# Substitutions in a minibinder against a CPA2 family antiporter regulatory subunit

The binder covered a surface made mostly of β-strands, where exposed hydrophobic side chains lay among scattered charges and flanking loops. This surface belonged to a regulatory subunit of a CPA2 family potassium/proton antiporter, and the 73-residue minibinder met it with two helices.

Target sequence: MHFKETDLPGIGRKYWLHTRSGEHLVIVVHNDERRDLFHMESGDQAEDLGDMVSLVTLDDDEARAVAAIVGGMTYKPQFQNEREVMLEGLLIEWLRIEPHAACIGKTIGEMNIRQVTGVAILAAVDKEKQKQFNPGPEYVFTSGATIVVAGERDQLKQLKQWLTDGRM

Starting binder: GPTPEQKALLREILRNVEKNYRNVSWRIVTLAEELGKADGARAAELRQAIKEAQKEEANLKANIHALERKLAQ

Predicted complex (target, then binder):
Amino acid sequence: MHFKETDLPGIGRKYWLHTRSGEHLVIVVHNDERRDLFHMESGDQAEDLGDMVSLVTLDDDEARAVAAIVGGMTYKPQFQNEREVMLEGLLIEWLRIEPHAACIGKTIGEMNIRQVTGVAILAAVDKEKQKQFNPGPEYVFTSGATIVVAGERDQLKQLKQWLTDGRM
Amino acid sequence: GPTPEQKALLREILRNVEKNYRNVSWRIVTLAEELGKADGARAAELRQAIKEAQKEEANLKANIHALERKLAQ
């Protein structure tokens, strides 16, 4: 049995294995050494892939550890606690939409939230506690709703001003 | 840190963001495979779509890390 190999221009190389037990494993080896392991369902036709079941993303060190374990070799960790270059972390905040906020009645799209502030709105909870995850540009801000947002400290400050006053 | 109720909501959010991340990651793969078969204006369109999808993928990954960090508090 061979992996079916496909070049992914600018990204890396794709390897597809249809296992004898009937599963589909698609491995993408990225040019920057990241590995993605996709577990895919069968599609409606032969040689088609269906829905994705899961994705596991591994860095180079993790991929080497998995390869040793899956290959039945003695696992000998070469990992060290290297100083990671961490992106300055995004903050998670709950923001309540106050009754006089300028955003009330406008949509995420009309306020152009991501482009104006850089902030991601991850969820909205209305005053009846109904939840919307990843609300789209059609979501309308209402009084008493709470949004859960991710952004840098200055972006969140800008968002609060934008929602309240309609200006920065 | 977050209250138990807030953590429950954060876990629901995290599952949603992870699903979106997986979908965008796969879309990049399909766009890149199509790019390997394309030329001219279509290839240019695909390169731009990949660039935009990669930006979205990076943003989703950053959100996942932020959510995990908040849950760990």
């Amino acid at each position: 049995m061979h992996f079916k190999e496909t070049d992914l221009p600018g990204i890396g190389r794709k390897y597809w294995l249809h296992t004898r037990s009937g599963e589909h494993l698609v491995i993408v080896v990225h040019n920057d050494e990241r590995r993605d392991l996709f577990h895919m369902e069968s599609g409606d036709q032969a040689e088609d892939l269906g829905d994705m079941v899961s994705l596991v993303t591994l860095d180079d060190d993790e991929a080497r550890a998995v390869a040793a374990i899956v290959g039945g070799m003695t696992y000998k960790p070469q990992f060290q606690n290297e100083r990671e270059v961490m992106l300055e972390g995004l903050l998670i905040e709950w923001l309540r939409i106050e009754p006089h906020a300028a955003c009330i009645g406008k949509t995420i799209g009309e306020m152009n939230i991501r482009q104006v502030t850089g902030v991601a709105i991850l969820a909205a909870v209305d005053k009846e506690k109904q939840k919307q995850f990843n609300p789209g540009p059609e979501y309308v801000f209402t009084s008493g709703a709470t949004i859960v947002v991710a952004g840098e400290r200055d972006q969140l400050k800008q968002l609060k001003q934008w929602l309240t006053d309609g200006r920065m | 840190g977050p209250t138990p109720e807030q953590k429950a909501l954060l876990r629901e959010i995290l599952r949603n963001v992870e699903k979106n991340y997986r979908n965008v990651s796969w879309r990049i793969v399909t766009l890149a495979e199509e790019l390997g078969k394309a030329d001219g204006a279509r290839a240019a369109e695909l390169r731009q779509a990949i660039k935009e999808a990669q930006k979205e993928e990076a943003n989703l990954k950053a959100n996942i890390h932020a959510l995990e960090r908040k849950l760990a508090q």

All structures and effects on binding came from a prediction model and were plausible estimates rather than measurements. Each trial was compared with the reference, the best design up to that point. Substituted residues are the binder's, and the partners they touch are the target's.

## 1. Positions 21 and 25

In helix 1, tyrosine 21 was changed to histidine and serine 25 to alanine. Both had hydrogen-bonded to Arg34, and Tyr21 also to Thr57. Predicted affinity was essentially unchanged. The bonds disappeared while Ala25 stayed against Phe38, suggesting that they were dispensable here.

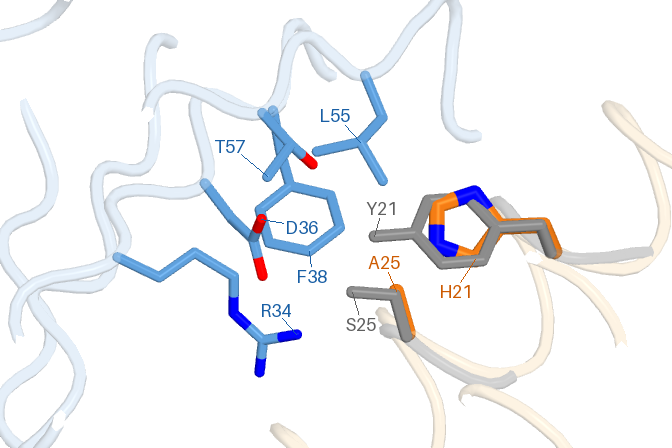
Tyrosine 21 to histidine and serine 25 to alanine near Arg34, Phe38 and Thr57, with old side chains gray, new ones orange and target residues blue. Dashes in these pictures mark polar contacts in a single prediction; a bond that most other predictions lack is treated as absent in the text.

## 2. Position 62

The substitution was alanine 62 to valine, at a helix 2 position that had grazed Leu90. The variant matched the reference in silico. Valine lay more fully against Leu90, apparently to little benefit.

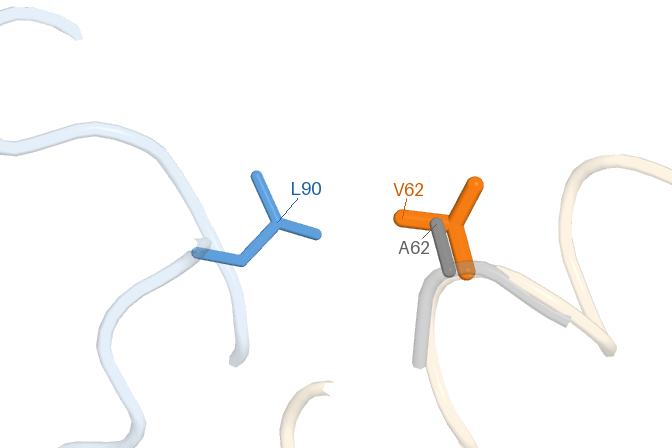
Alanine 62 to valine beside Leu90.

## 3. Positions 23 and 70

Asparagine 23 to aspartate, in helix 1 at the edge of Met52, accompanied lysine 70 to alanine, in helix 2 against Ile92. Predicted affinity held steady. Both contacts persisted, so the long lysine seemed unnecessary.

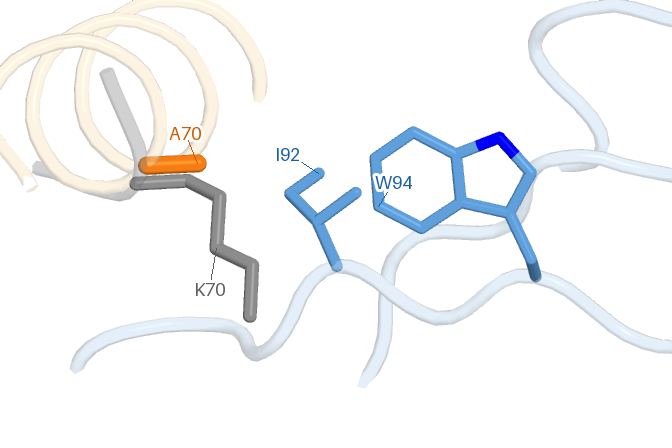
Lysine 70 to alanine near Ile92 and Trp94.

## 4. Positions 12 and 22

Helix 1 received glutamate 12 to arginine and arginine 22 to lysine. Glu12 had formed a salt bridge with Lys131, and Arg22 had touched Met52, Ser54 and Leu55. In silico performance barely moved. Arg12 faced a like charge but retained the position's packing on Phe133, and Lys22 kept Met52 and Leu55, so nonpolar contact may have mattered more than the salt bridge.

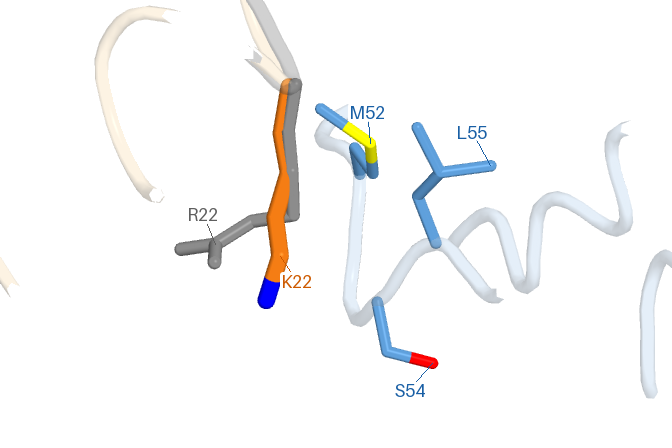
Arginine 22 to lysine near Met52, Ser54 and Leu55.

## 5. Position 6

Glutamine 6, which rested on Trp94 early in helix 1, was changed to serine. No clear change in predicted affinity followed. The shorter side chain still reached Trp94.

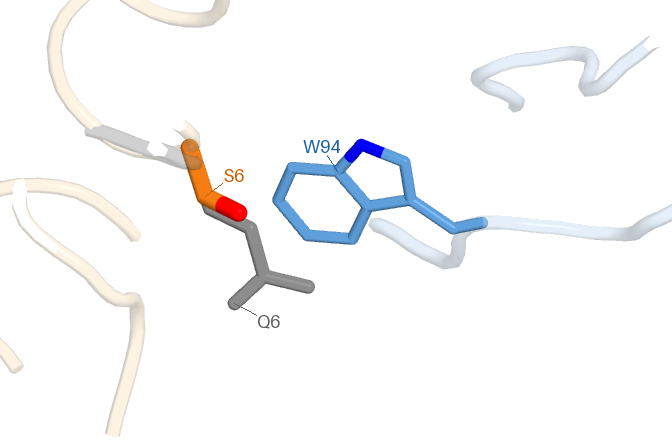
Glutamine 6 to serine beside Trp94.

## 6. Position 63

This trial changed asparagine 63 to proline, where helix 2 met Leu122. The variant outperformed the starting design in silico and became the reference. Proline touched the same leucine, leaving the gain unexplained by contacts, although asparagine may have been too polar for this hydrophobic site.

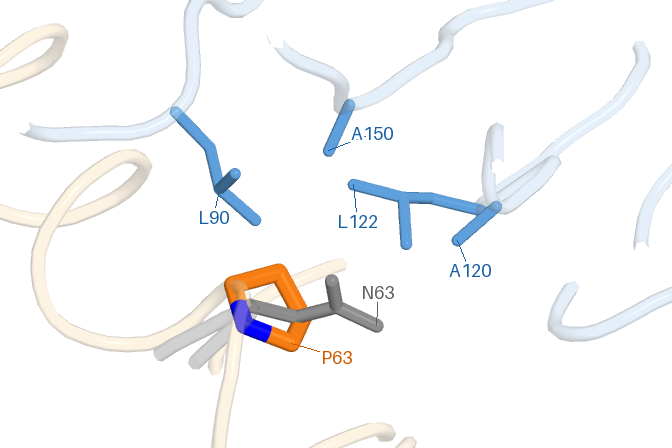
Asparagine 63 to proline near Leu90, Ala120 and Leu122.

## 7. Position 63

Next came proline 63 to tyrosine, again opposite Leu122. Predicted affinity stayed level, and proline was retained. Tyrosine additionally reached Leu90, Ala120 and Ala150 and hydrogen-bonded to Arg114, but lost packing at binder Leu9 and Asn59 may have offset this.

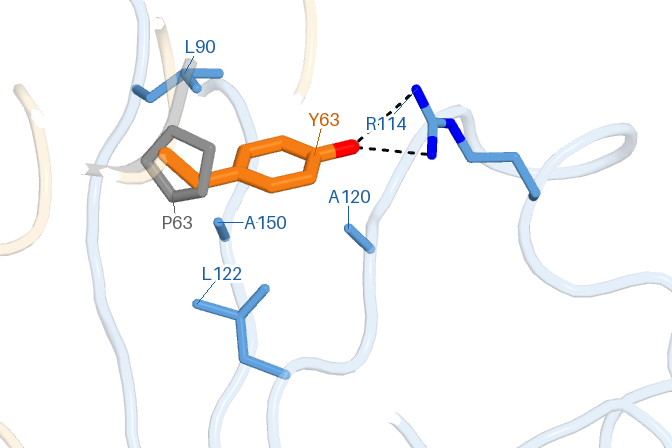
Proline 63 to tyrosine among Leu90, Arg114, Ala120, Leu122 and Ala150.

## 8. Positions 20, 21, 57 and 67

The substitutions were asparagine 20 to leucine, tyrosine 21 to phenylalanine, glutamate 57 to leucine and leucine 67 to phenylalanine. Asn20 had brushed Asn134, Tyr21 and Glu57 had engaged Arg34 from opposite helices, and Leu67 had touched Ile92 and Leu122. Predicted affinity decreased. Leu20 settled against Asn134, but Phe67 lost Ile92, and Arg34 lost its bonds to binder positions 21, 25 and 57. Stripping that arginine of partners was a plausible cause, though not an isolated one.

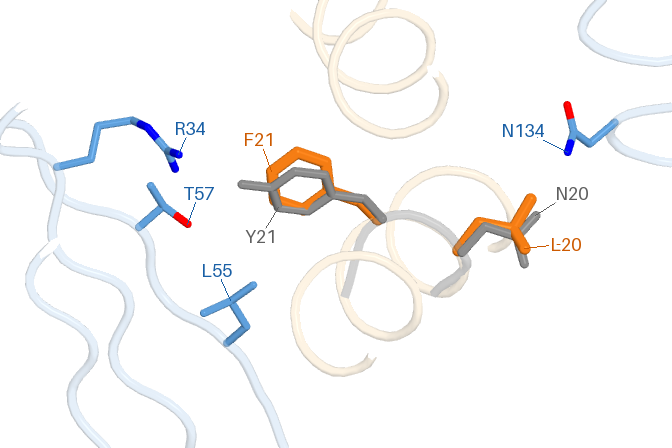
Tyrosine 21 to phenylalanine and asparagine 20 to leucine near Arg34, Leu55, Thr57 and Asn134.

## 9. Positions 9, 12, 57 and 67

Leucine 9 to lysine and glutamate 12 to lysine, both facing Lys131 and Phe133, were combined with glutamate 57 to aspartate, opposite Arg34, and leucine 67 to isoleucine, against Ile92 and Leu122. This design underperformed in silico. The binder shifted, none of the new residues held a stable contact, and helix 1 left Trp94. Repulsion from Lys131 may have contributed, although arginine had been tolerated at position 12.

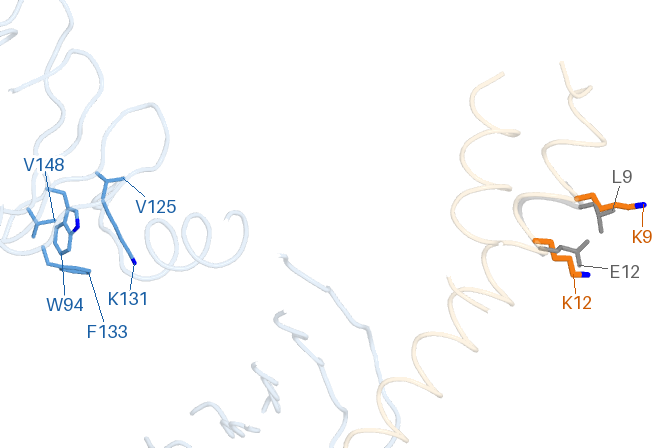
Leucine 9 to lysine and glutamate 12 to lysine near Trp94, Lys131 and Phe133.

## 10. Position 16

Asparagine 16, lying against Phe133 in helix 1, was changed to tyrosine. The result was a tie in silico. The ring added contact with Asn134, while binder Asn59 lost packing against Arg114.

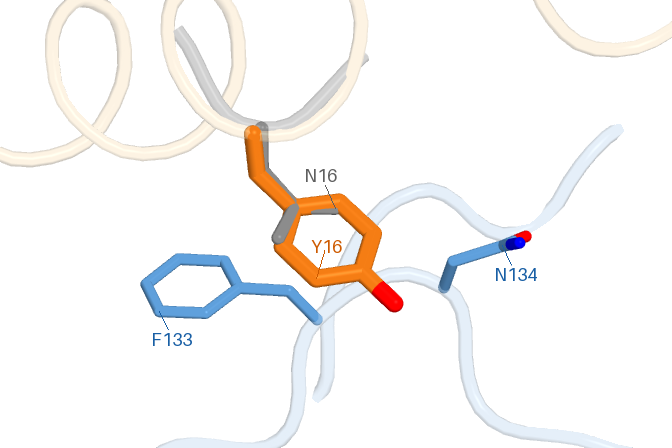
Asparagine 16 to tyrosine beside Phe133 and Asn134.

## 11. Position 29

Valine 29 to methionine altered a helix 1 residue touching Leu8, Val28 and Phe38. Predicted affinity remained similar. Methionine exchanged Phe38 for Lys14, apparently an even trade.

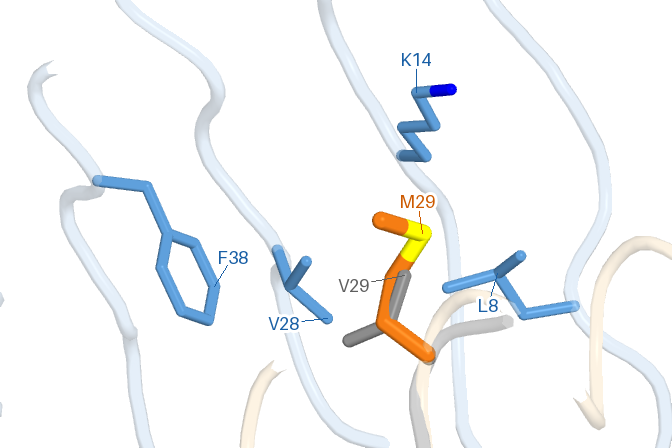
Valine 29 to methionine among Leu8, Lys14, Val28 and Phe38.

## 12. Positions 17 and 23

Valine 17 to phenylalanine was paired with asparagine 23 to aspartate in helix 1. Val17 had lacked a stable partner, and Asn23 had skimmed Met52. Predicted affinity increased, and both substitutions entered the reference. Phe17 reached Leu122 and Asn134, while Asp23 remained peripheral. The ring probably filled unused space, although it was never tested alone.

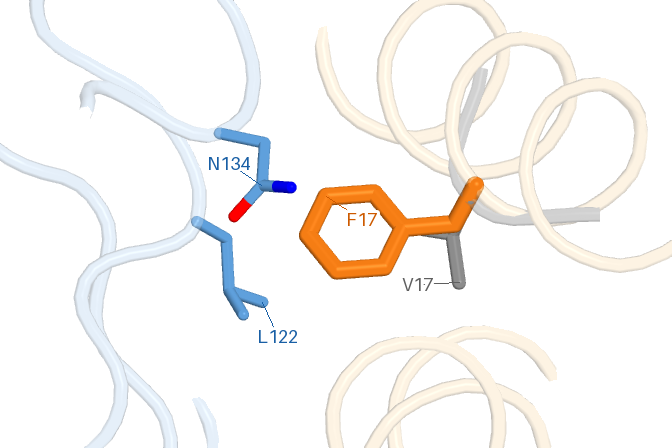
Valine 17 to phenylalanine beside Leu122 and Asn134.

## 13. Position 13

Isoleucine 13 was changed to methionine, where helix 1 nestled among Leu122, Ala123, Phe133 and Val148. The variant underperformed by a wide margin in silico. Methionine kept the same partners, so local contacts did not explain the drop. Farther away, binder Tyr21 and Asn59 lost hydrogen bonds to Thr57 and Arg114, respectively.

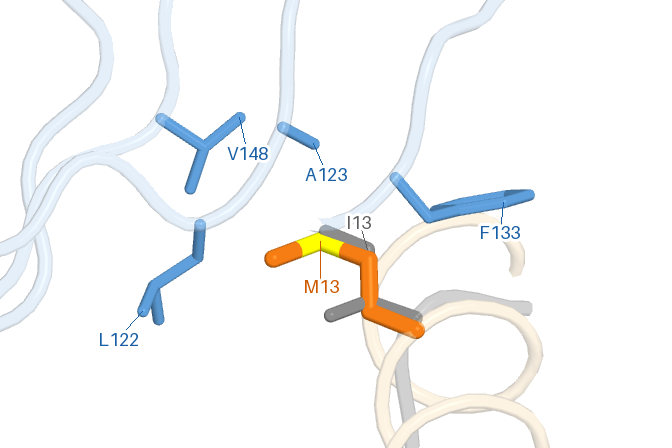
Isoleucine 13 to methionine among Leu122, Ala123, Phe133 and Val148.

## 14. Positions 13, 16, 59 and 63

This trial combined isoleucine 13 to methionine, asparagine 16 to tyrosine, asparagine 59 to aspartate and proline 63 to tyrosine. The old residues had met the patch around Leu122 and Phe133, except Asn59, which had hydrogen-bonded to Arg114. The combination outperformed the reference in silico and replaced it.

Met13 kept the same neighbors, Tyr16 added Asn134, and Asp59 formed a salt bridge with Arg114. Tyr63 hydrogen-bonded to that arginine while covering Leu90, Ala120 and Leu122. Singly, the tyrosines had been neutral and methionine strongly unfavorable, so the gain presumably reflected Asp59, never tested alone, or cooperation among substitutions.

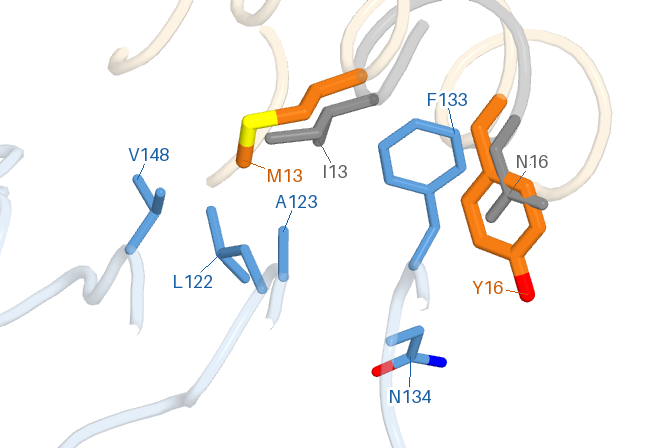
Isoleucine 13 to methionine and asparagine 16 to tyrosine near Leu122, Phe133, Asn134 and Val148.

## 15. Position 35

Late in helix 1, leucine 35, which touched Pro9, was changed to methionine. Predicted affinity was little affected. Methionine preserved the contact, suggesting that either hydrophobic chain sufficed.

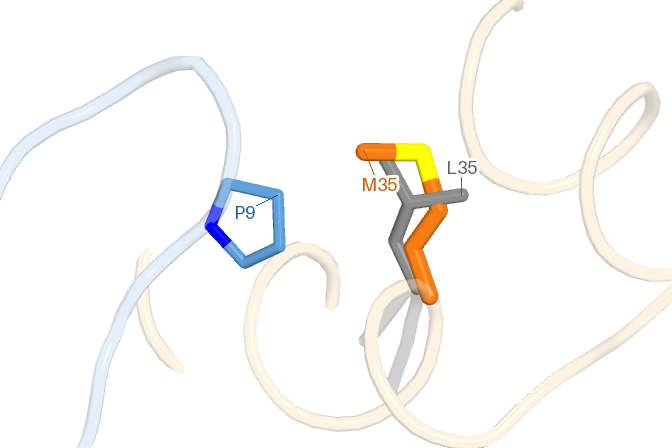
Leucine 35 to methionine beside Pro9.

## 16. Positions 12, 33, 54 and 66

The substitutions were glutamate 12 to proline, glutamate 33 to arginine, glutamine 54 to alanine and alanine 66 to phenylalanine. The glutamates had paired with Lys131 and Lys14, respectively, Gln54 had grazed Ile11, and Ala66 had sat against Leu90 and Ile92. Predicted affinity decreased sharply. The binder could not be placed reliably, so its contacts were unknown. Distortion of helix 1 by proline, repulsion from Lys14 and crowding by phenylalanine were all possible causes.

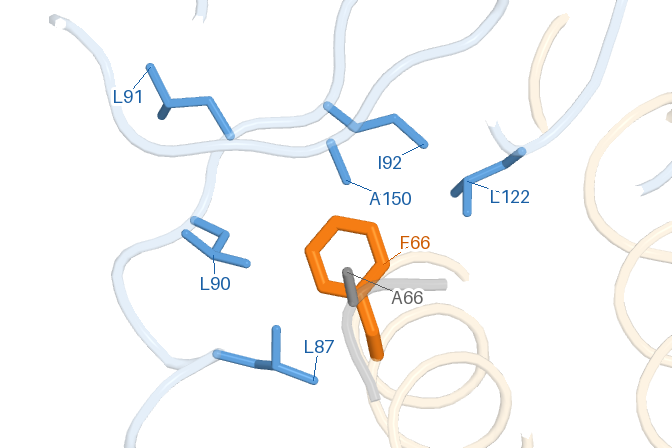
Alanine 66 to phenylalanine near Leu90, Ile92 and Leu122.

## 17. Position 69

Arginine 69 to tyrosine replaced a residue late in helix 2 that had touched Gly89 and hydrogen-bonded to the Leu90 backbone. Predicted affinity increased, and tyrosine was carried forward. Its ring lay against Met86, Leu87 and Glu88, suggesting that broad packing on this loop outweighed the lost bond.

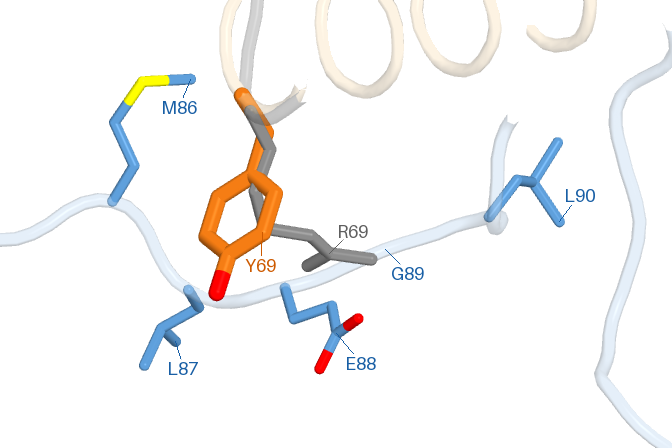
Arginine 69 to tyrosine along the loop from Met86 to Leu90.

## 18. Positions 13, 26, 65 and 69

Methionine 13 to isoleucine, opposite Leu122 and Phe133, was joined by tryptophan 26 to methionine, histidine 65 to asparagine and tyrosine 69 to valine. Trp26 had spanned Val26, Phe38, Met40, Leu49 and Met52, while His65 and Tyr69 had held the Met86 loop. In silico, the variant underperformed. Ile13 kept the same partners, but Met26 retained only Phe38 and Met40, and Asn65 and Val69 lost the loop. The smaller side chains probably covered too little surface, though their effects were not separated.

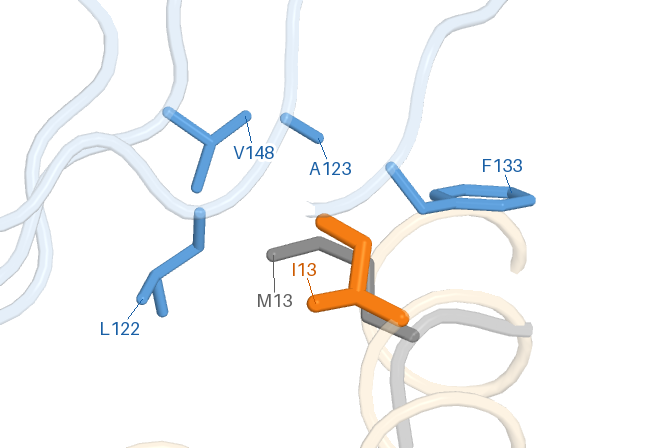
Methionine 13 to isoleucine among Leu122, Ala123, Phe133 and Val148.

## Final design and preferences of the target

The best design came from trial 17 and far outperformed the start in silico, with a confidently predicted interface. It carried Met13, Tyr16, Phe17, Asp23, Asp59, Tyr63 and Tyr69.

Final binder: GPTPEQKALLREMLRYFEKNYRDVSWRIVTLAEELGKADGARAAELRQAIKEAQKEEADLKAYIHALEYKLAQ

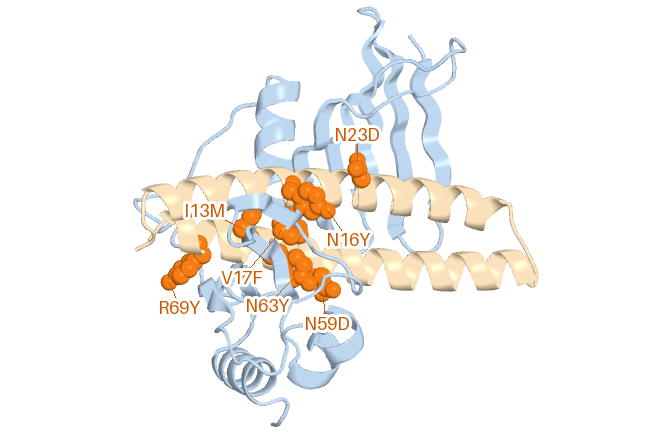
The final complex, with the target pale blue, the binder pale orange and side chains differing from the start as orange spheres.

The predictions favored hydrophobic coverage of the target's strands. Binder Trp26 and Val29 covered the Phe38 patch, while an aliphatic residue at 13, aromatic rings at 17 and 63, and Leu67 surrounded Leu122. The choice between isoleucine and methionine at 13 depended on context. At the margins, the preferred design placed Tyr69 on the Met86 loop, Asp59 opposite Arg114 and Glu57 opposite Arg34. Binder positions 6, 35, 62 and 70 were tolerant.

On the evidence of combined substitutions, the predictions argued against removing all polar partners of Arg34, clustering lysines near Lys131, and shrinking the binder's rings at 26, 65 and 69. Proline at 12, arginine at 33 and phenylalanine at 66 were strongly disfavored as a group.